# Antibody Fv substitutions against an Allokutzneria acyl carrier protein

The target was an acyl carrier protein from Allokutzneria.

Target sequence: MADTQSVTDGVLDILEDVLEIPRADLEAHPTLRDHENWDSMGALEILSQVESRFGVQLDLREFNAAKTVDELSAAVSAGID

Starting Fv, with heavy (H:) and light (L:) chains each numbered sequentially: VH: DVQLQESGPSLVKPSQTLSLTCSVTGDSSTSHRLSWIRKFPGNRLEYMGYVKRTGKKNYNPSLKSRISITRDTSKNQYYLDLNSVTTEDTATYYCANNHFQYWGQGTLVTVSA VL: DIVLTQSPATLSVTPGNSVSLSCRASQSVRFYLHWYQQKSHESPRLLIKAASMLESGIPSRFSGSGSGTDFTLSINSVETEDFGMYFCQQFQGNTYTFGGGTKLEIK

Predicted structure:
């Protein structure tokens, strides 16, 4: 299926698009809630796009527990497998 | 806080273009998307579309042939143009940021001969 | 596309009684269903996110339930300030849609 880097790249693409934050800033500051553009409805849009792009369904509690880009990517990867 | 205010004419004649402005003030650093929504006299709400800070747009397919949403980055203003209006376009028009967390007060536009 | 059907169109209630408002989606939206309140002469206000998550600052007498296609907004012990319009809304996919609304009015 998709490898870890491919999933992380896709997650970053979605985060960059929805939050309108440069990819470099997301990579430098991977804690999601540190970005002032993060809000709860935007988070739900990100989740919807992640599920659509990767063909997964994530538990809302698992999604909310992911604090960083890497944690979110890990949750997505686990859902693919 | 972010404050949103709609402005424009309250009366538009059929077949003309309805044009509205949304002015965004206050701490708008986290407002990166501006949406337009309207409420018809029967209280039905309709999402019209949005424009992002980047200029990327999303329009309700039912309006796609008639709608244009644009922005002026220097004035922090957003514009709605709805072409070829009919009396069925009479509604209260709202702008809202991001995913509808902050809404303007709304402006009633009546389409009448 | 996805159609949200709210029922009843109008619900009359005596303050102090509890009510439930229904929203039905034409196809599954899983938990991507949100509820808004709009009082007369006010802008809409978000009440419930993701079917059941209460928005900050919203009284606990409001609650949401359901998933897939059938959703319910419940108001336990309605207060006079609760009268107005209630809308469900979804944004799965690339479009946002609202239900037709339920008017909650005094009996």
């Amino acid at each position: 299926m998709a490898d870890t880097q491919s999933v992380t790249d896709g997650v970053l693409d979605i985060l960059e698009d929805v939050l309108e934050i440069p990819r470099a800033d997301l990579e430098a500051h991977p804690t999601l809630r540190d970005h002032e553009n993060w809000d709860s409805m935007g988070a739900l849009e990100i989740l919807s796009q992640v599920e659509s792009r990767f063909g997964v369904q994530l538990d809302l509690r698992e999604f909310n527990a992911a604090k960083t880009v890497d944690e979110l990517s890990a949750a997505v990867s686990a859902g693919i497998d | 806080d972010v404050q949103l205010q709609e402005s424009g004419p309250s009366l538009v004649k059929p077949s003309q273009t309805l044009s509205l402005t949304c002015s965004v003030t206050g701490d708008s650093s986290t407002s990166h998307r501006l949406s337009w929504i309207r409420k018809f006299p029967g209280n039905r709400l309709e999402y019209m579309g949005y424009v992002k800070r980047t200029g990327k747009k999303n329009y309700n397919p039912s309006l796609k042939s008639r709608i244009s949403i644009t922005r002026d980055t220097s004035k922090n203003q957003y514009y709605l143009d709805l072409n070829s209006v009919t009396t069925e376009d009479t509604a209260t028009y709202y702008c809202a940021n991001n995913h509808f967390q902050y809404w303007g007060q709304g402006t009633l536009v009546t389409v009448s001969a | 596309d996805i159609v949200l059907t709210q029922s009843p169109a109008t619900l009359s209630v005596t303050p102090g009684n509890s009510v439930s408002l229904s929203c039905r989606a034409s196809q599954s939206v899983r938990f991507y269903l949100h509820w808004y309140q709009q009082k007369s002469h006010e802008s809409p206000r978000l009440l419930i996110k993701a079917a059941s998550m209460l928005e900050s600052g919203i009284p606990s007498r409001f609650s949401g339930s359901g998933s897939g296609t059938d959703f319910t907004l419940s108001i336990n012990s309605v207060e006079t300030e609760d009268f107005g319009m209630y809308f469900c809304q979804q944004f799965q996919g690339n479009t946002y849609t609202f239900g037709g609304g339920t008017k909650l009015e005094i009996k």

All structures and outcomes here were predicted by computation, and none was measured in an experiment.

## CDR-H1, CDR-L3 and CDR-H2

The first trial, H:S29A, was predicted to be neutral, so the starting Fv remained the working design. In CDR-H1, the serine had only grazed target loop residues E36 and N37, and alanine made no consistent contact at all. Nearby, H:H32 gained a hydrogen bond to target N37. The serine hydroxyl appeared to be dispensable.

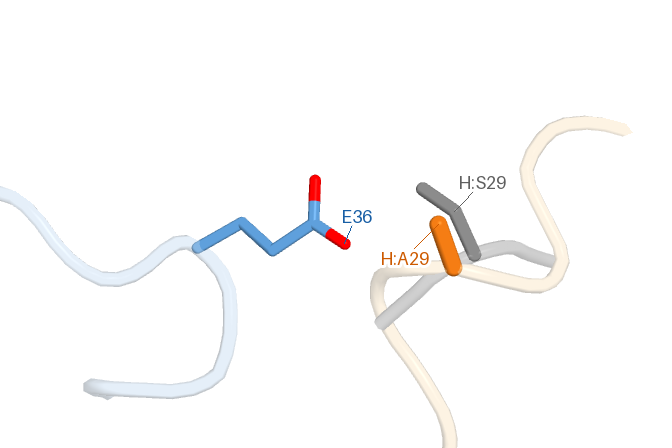
H:S29A near target E36, with the old side chain in gray, the new one in orange and the target in blue. These views use one predicted model apiece and draw its polar contacts as dashes; the text counts only contacts that most of the models share.

L:G93H ranked about level with the working design and was not kept. Glycine and histidine at this CDR-L3 position both just brushed target S48, so the added ring found little to do. A new hydrogen bond from H:T54 to target E20 brought no net advantage.

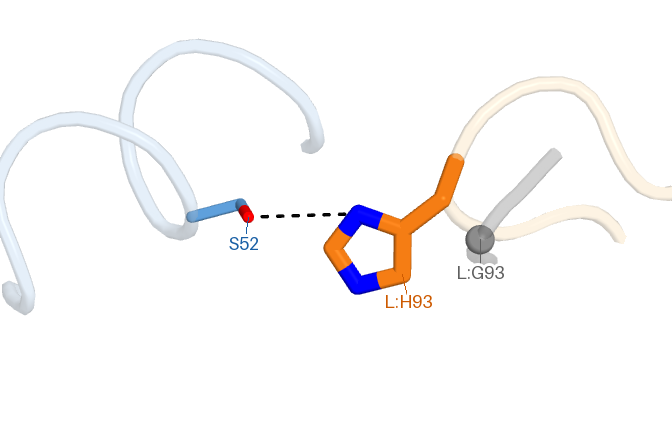
L:G93H shown with target S52.

The calculation was also indifferent to H:R53K, and arginine stayed. This CDR-H2 residue hydrogen-bonded to target E20 through its own backbone, which lysine did too while preserving the positive charge. Elsewhere, H:H32 lost its packing against target E20 and L:F91 its contact with target M41, without evident cost.

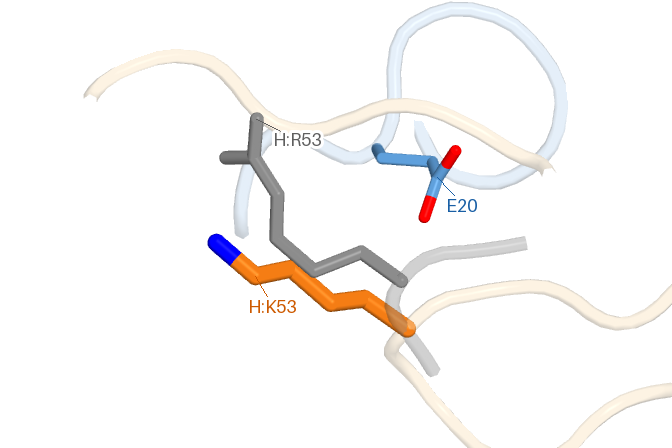
H:R53K beside target E20.

H:S29Y left the ranking essentially unchanged and was set aside. Where serine had lightly touched target E36 and N37, tyrosine only skimmed N37. A position that accepted both alanine and a large aromatic ring probably lay at the open rim of the interface.

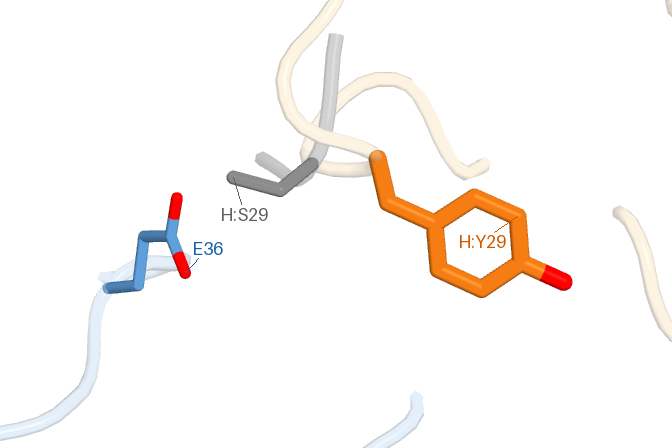
H:S29Y in the vicinity of target E36.

Next door, H:T30S was predicted to be neutral and was not adopted. Threonine had rested against target E36 and N37, whereas serine, lacking the methyl group, hardly reached them. H:S29 picked up a hydrogen bond to E36, which may have offset the lost packing.

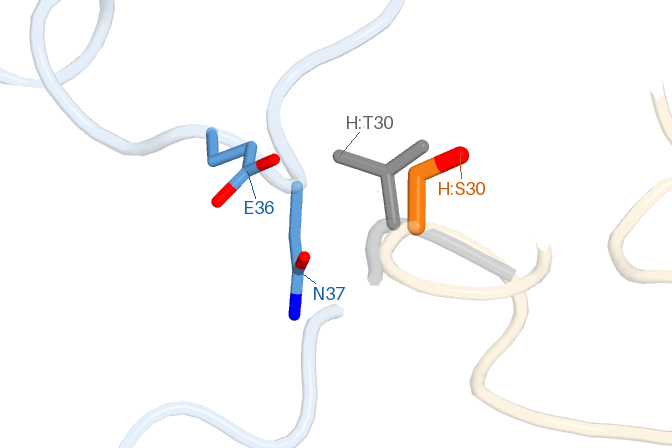
H:T30S with target E36 and N37.

## Charged contacts in CDR-L1 and CDR-H1

L:R30S ranked lower, so the working design kept its arginine. From CDR-L1, that side chain had formed a salt bridge with E51 on a target helix and lain against Q57 in the following loop. Serine, short and uncharged, held no lasting contact. H:H32 gained a hydrogen bond to target N37 and L:M53 settled against target L60, but these apparently could not replace the ion pair and the packing.

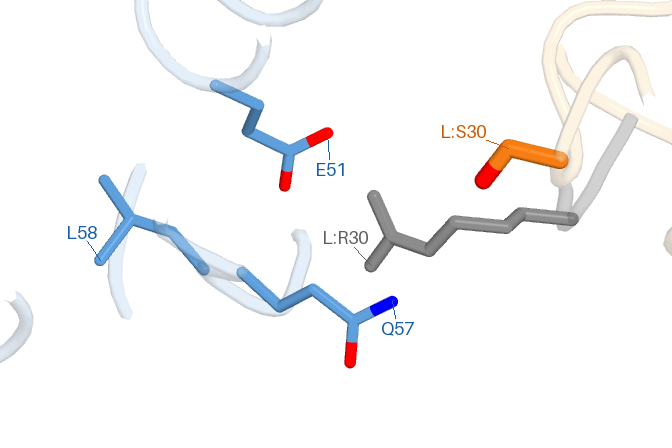
L:R30S with target E51, Q57 and L58.

H:R33N ranked higher and became part of the working design. The arginine in CDR-H1 had made a salt bridge with target E45. Asparagine gave that up, and its backbone formed a hydrogen bond to target E20. Its neighbor H:H32 gained hydrogen bonds to target D39 and to the backbone of target N37, while H:K52 exchanged its salt bridge with target D17 for packing against the same residue.

One reading is that removing the long arginine let CDR-H1 sit more comfortably against the target's loops. Even on an acidic surface, a particular salt bridge can be worth less than the arrangement it prevents.

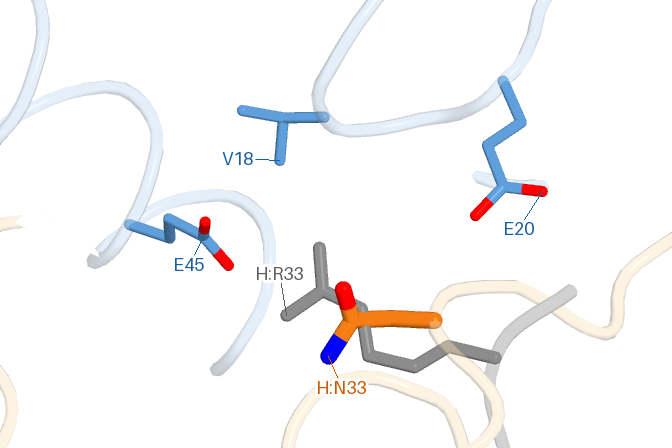
H:R33N with target V18, E20 and E45.

## The heavy-chain loops and neighboring CDR-L3

On this new background, H:S29G made no appreciable difference and was not carried forward. Serine's faint contacts with target E36 and N37 shrank to a faint contact with N37 alone, and H:H99 stopped packing against target G42. Even removing the side chain altogether was tolerated.

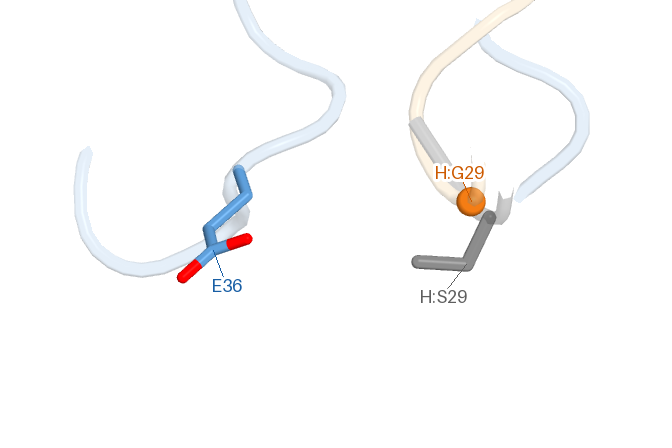
H:S29G near target E36.

H:N98M was disfavored by the calculation, and asparagine was retained. In the working design, this CDR-H3 residue sat against target D39 and hydrogen-bonded to it. Methionine, which has no side-chain donor to offer a carboxylate, lost both interactions and only grazed target E45.

CDR-H1 was disturbed as well: H:T30 came away from target E36, and H:H32 lost its packing with target E20 and its bond to the target N37 backbone. H:K52 regained its salt bridge with target D17. The pattern suggested that a small polar residue at H:98 helped seat the heavy chain.

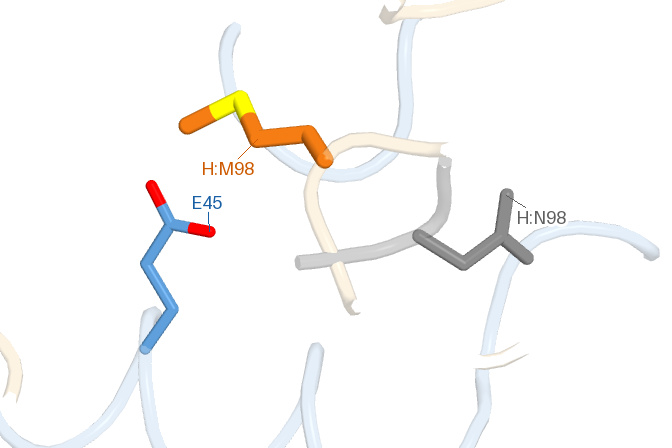
H:N98M with target E45, the old binder superimposed on the new pose.

H:N33T was predicted to be deleterious, leaving asparagine in place. Threonine kept the backbone hydrogen bond to target E20 and even added another bond to that residue. However, H:H32 lost its hydrogen bonds to target D39 and the N37 backbone, and H:K52 lost a salt bridge it had been making with target E20.

Being shorter than arginine was therefore not enough to match asparagine. Threonine branches close to the backbone and may have altered how the loop sat, though the contacts did not establish this.

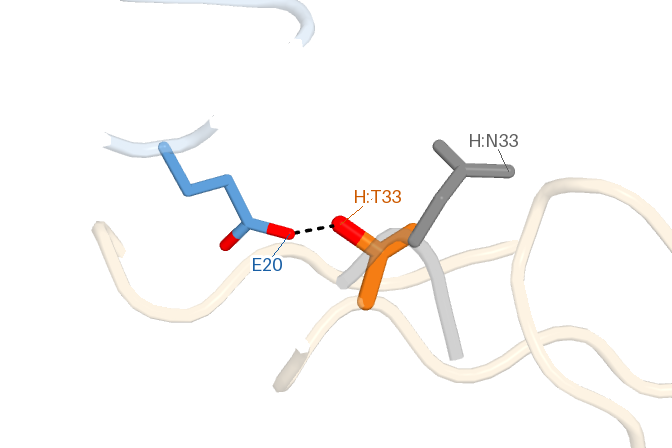
H:N33T beside target E20.

In CDR-L3, L:Y96W ranked below the working design and was discarded. Both tyrosine and tryptophan made only marginal contact with target E45, so the local contacts did not explain the drop. The visible changes were in the heavy chain, where H:H32 lost its packing against target E20. H:K52 lost its salt bridge with E20 and its packing against target D17, forming a salt bridge with D17 instead. The bulkier ring may have nudged the neighboring heavy-chain loops.

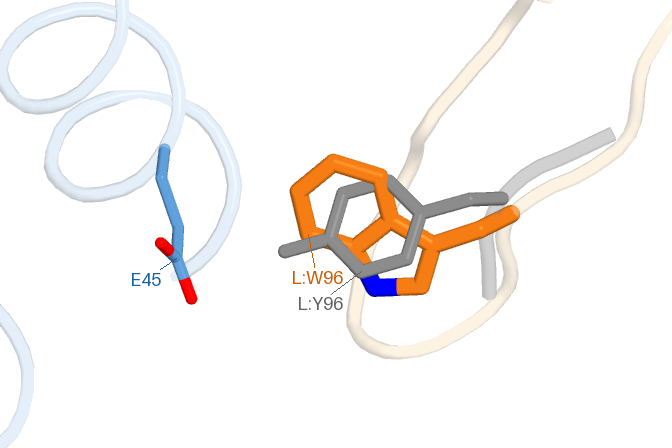
L:Y96W facing target E45.

H:S29T came out as neutral, so serine remained. In place of serine's glancing contacts with target E36 and N37, threonine made a backbone hydrogen bond to N37, and H:H99 gained contact with target V18. As with alanine, tyrosine and glycine here, small changes in the contacts did not move the ranking.

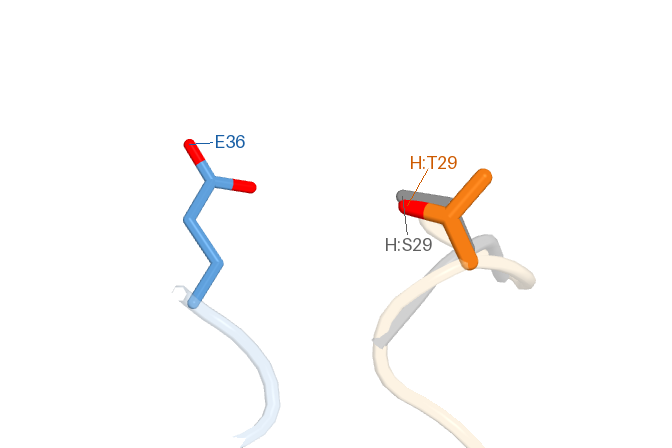
H:S29T near target E36.

## CDR-L1 and the target surface around E51

L:R30Y ranked far lower and was rejected. Arginine's salt bridge to target E51 and its packing against target Q57 gave way to a slight touch on Q57. Tyrosine supplied bulk without charge, so size alone did not seem to be what the site required. Across the interface, H:T30 lost target E36, and H:H32 lost its packing with target E20 and its bond to the target N37 backbone. H:S29 gained a hydrogen bond to E36.

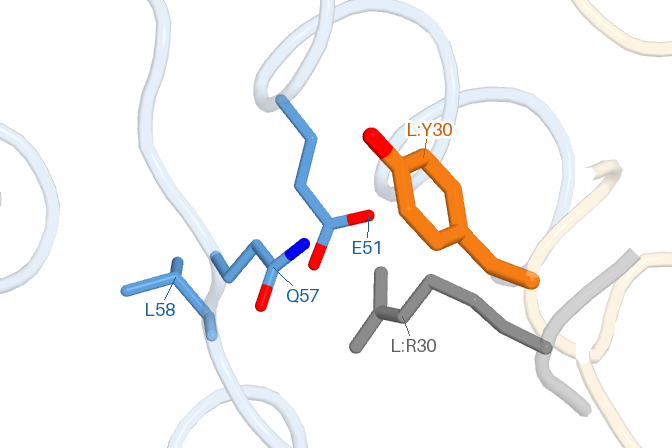
L:R30Y with target E51, Q57 and L58.

The calculation strongly disfavored L:R30N, and arginine again stayed. Asparagine scarcely reached target E51, losing both the ion pair and the contact with target Q57. L:M53 gained packing against target L60, but H:H32 lost its bond to target D39 and H:K52 its salt bridge with target E20.

Small, aromatic and amide side chains had now all ranked below arginine at L:30. The simplest inference was that the position needed a positive charge with a long reach, although lysine was not tested.

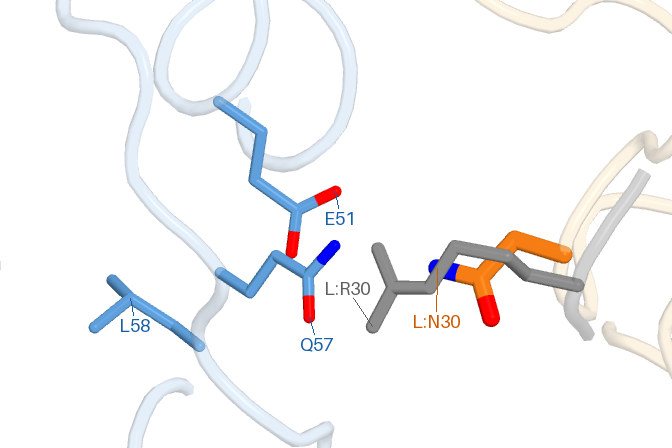
L:R30N with target E51, Q57 and L58.

L:Y32F was predicted to be beneficial and joined the working design. The tyrosine had lain against target L47 and S48, with hydrogen bonds to the S48 backbone and to target E51. Phenylalanine lacked the hydroxyl and those bonds, but kept the ring contacts and also packed against E51. A hydroxyl at an interface has to repay the cost of shedding water, and this one may not have done so, or may have restricted how the ring fitted.

H:H32 also lost its hydrogen bonds to target D39 and the N37 backbone. Since the design improved anyway, those bonds were evidently not essential, and they were unlikely to be the whole explanation for the results at H:33.

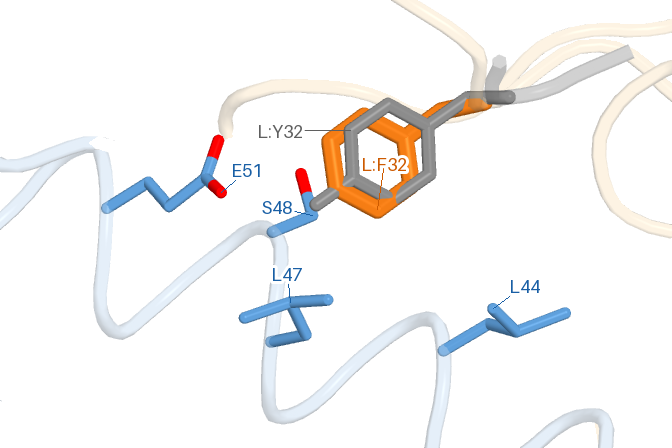
L:Y32F with target L44, L47, S48 and E51.

## The whole interface

The best design carried H:R33N and L:Y32F. It ranked far above the starting Fv, and its interface was predicted with confidence.

Final sequence: VH: DVQLQESGPSLVKPSQTLSLTCSVTGDSSTSHNLSWIRKFPGNRLEYMGYVKRTGKKNYNPSLKSRISITRDTSKNQYYLDLNSVTTEDTATYYCANNHFQYWGQGTLVTVSA VL: DIVLTQSPATLSVTPGNSVSLSCRASQSVRFFLHWYQQKSHESPRLLIKAASMLESGIPSRFSGSGSGTDFTLSINSVETEDFGMYFCQQFQGNTYTFGGGTKLEIK

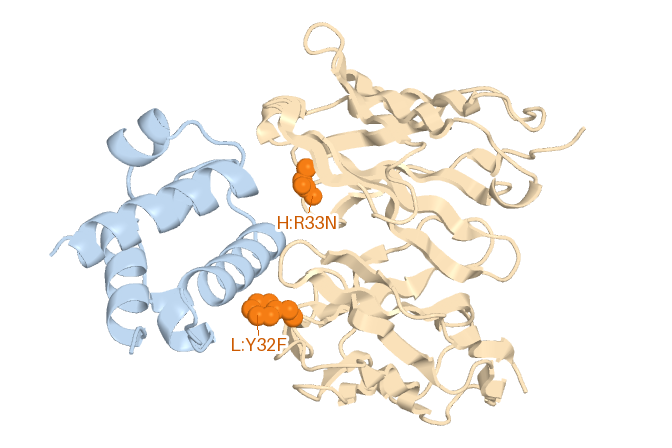
The final complex, with the target in pale blue, the binder in pale orange and the side chains that differ from the start as orange spheres.

On the light-chain side, the predictions favored a long, positive side chain at L:30, where arginine paired with target E51, lay against Q57 and bonded to the L58 backbone. Beside it, they preferred a plain aromatic ring at L:32 to a hydroxyl-bearing one. L:F31, L:A50 and L:F91 extended this nonpolar contact over target L44, L47 and L60, while L:H34, L:L46, L:K49, H:H99 and H:Q101 surrounded target M41. Those supporting positions were never varied, so their importance rested on the modelled contacts alone.

On the heavy-chain side, the predictions favored asparagine at H:33, next to target E20, and at H:98, where it bonded to target D39. The basic CDR-H2 residues H:K52, H:R53 and H:K56 met the acidic target pair D17 and E20, with lysine serving equally well at H:53. H:29 accepted every residue tried, and the single substitutions at H:30 and L:93 made little difference.

The calculations argued against uncharged residues at L:30, arginine or threonine at H:33, methionine at H:98, and tryptophan in place of L:Y96, which bonded to target E45 in the final model. Overall, they favored well-placed positive charges, compact amides and nonpolar packing along the target helix over simply adding hydrogen bonds or salt bridges.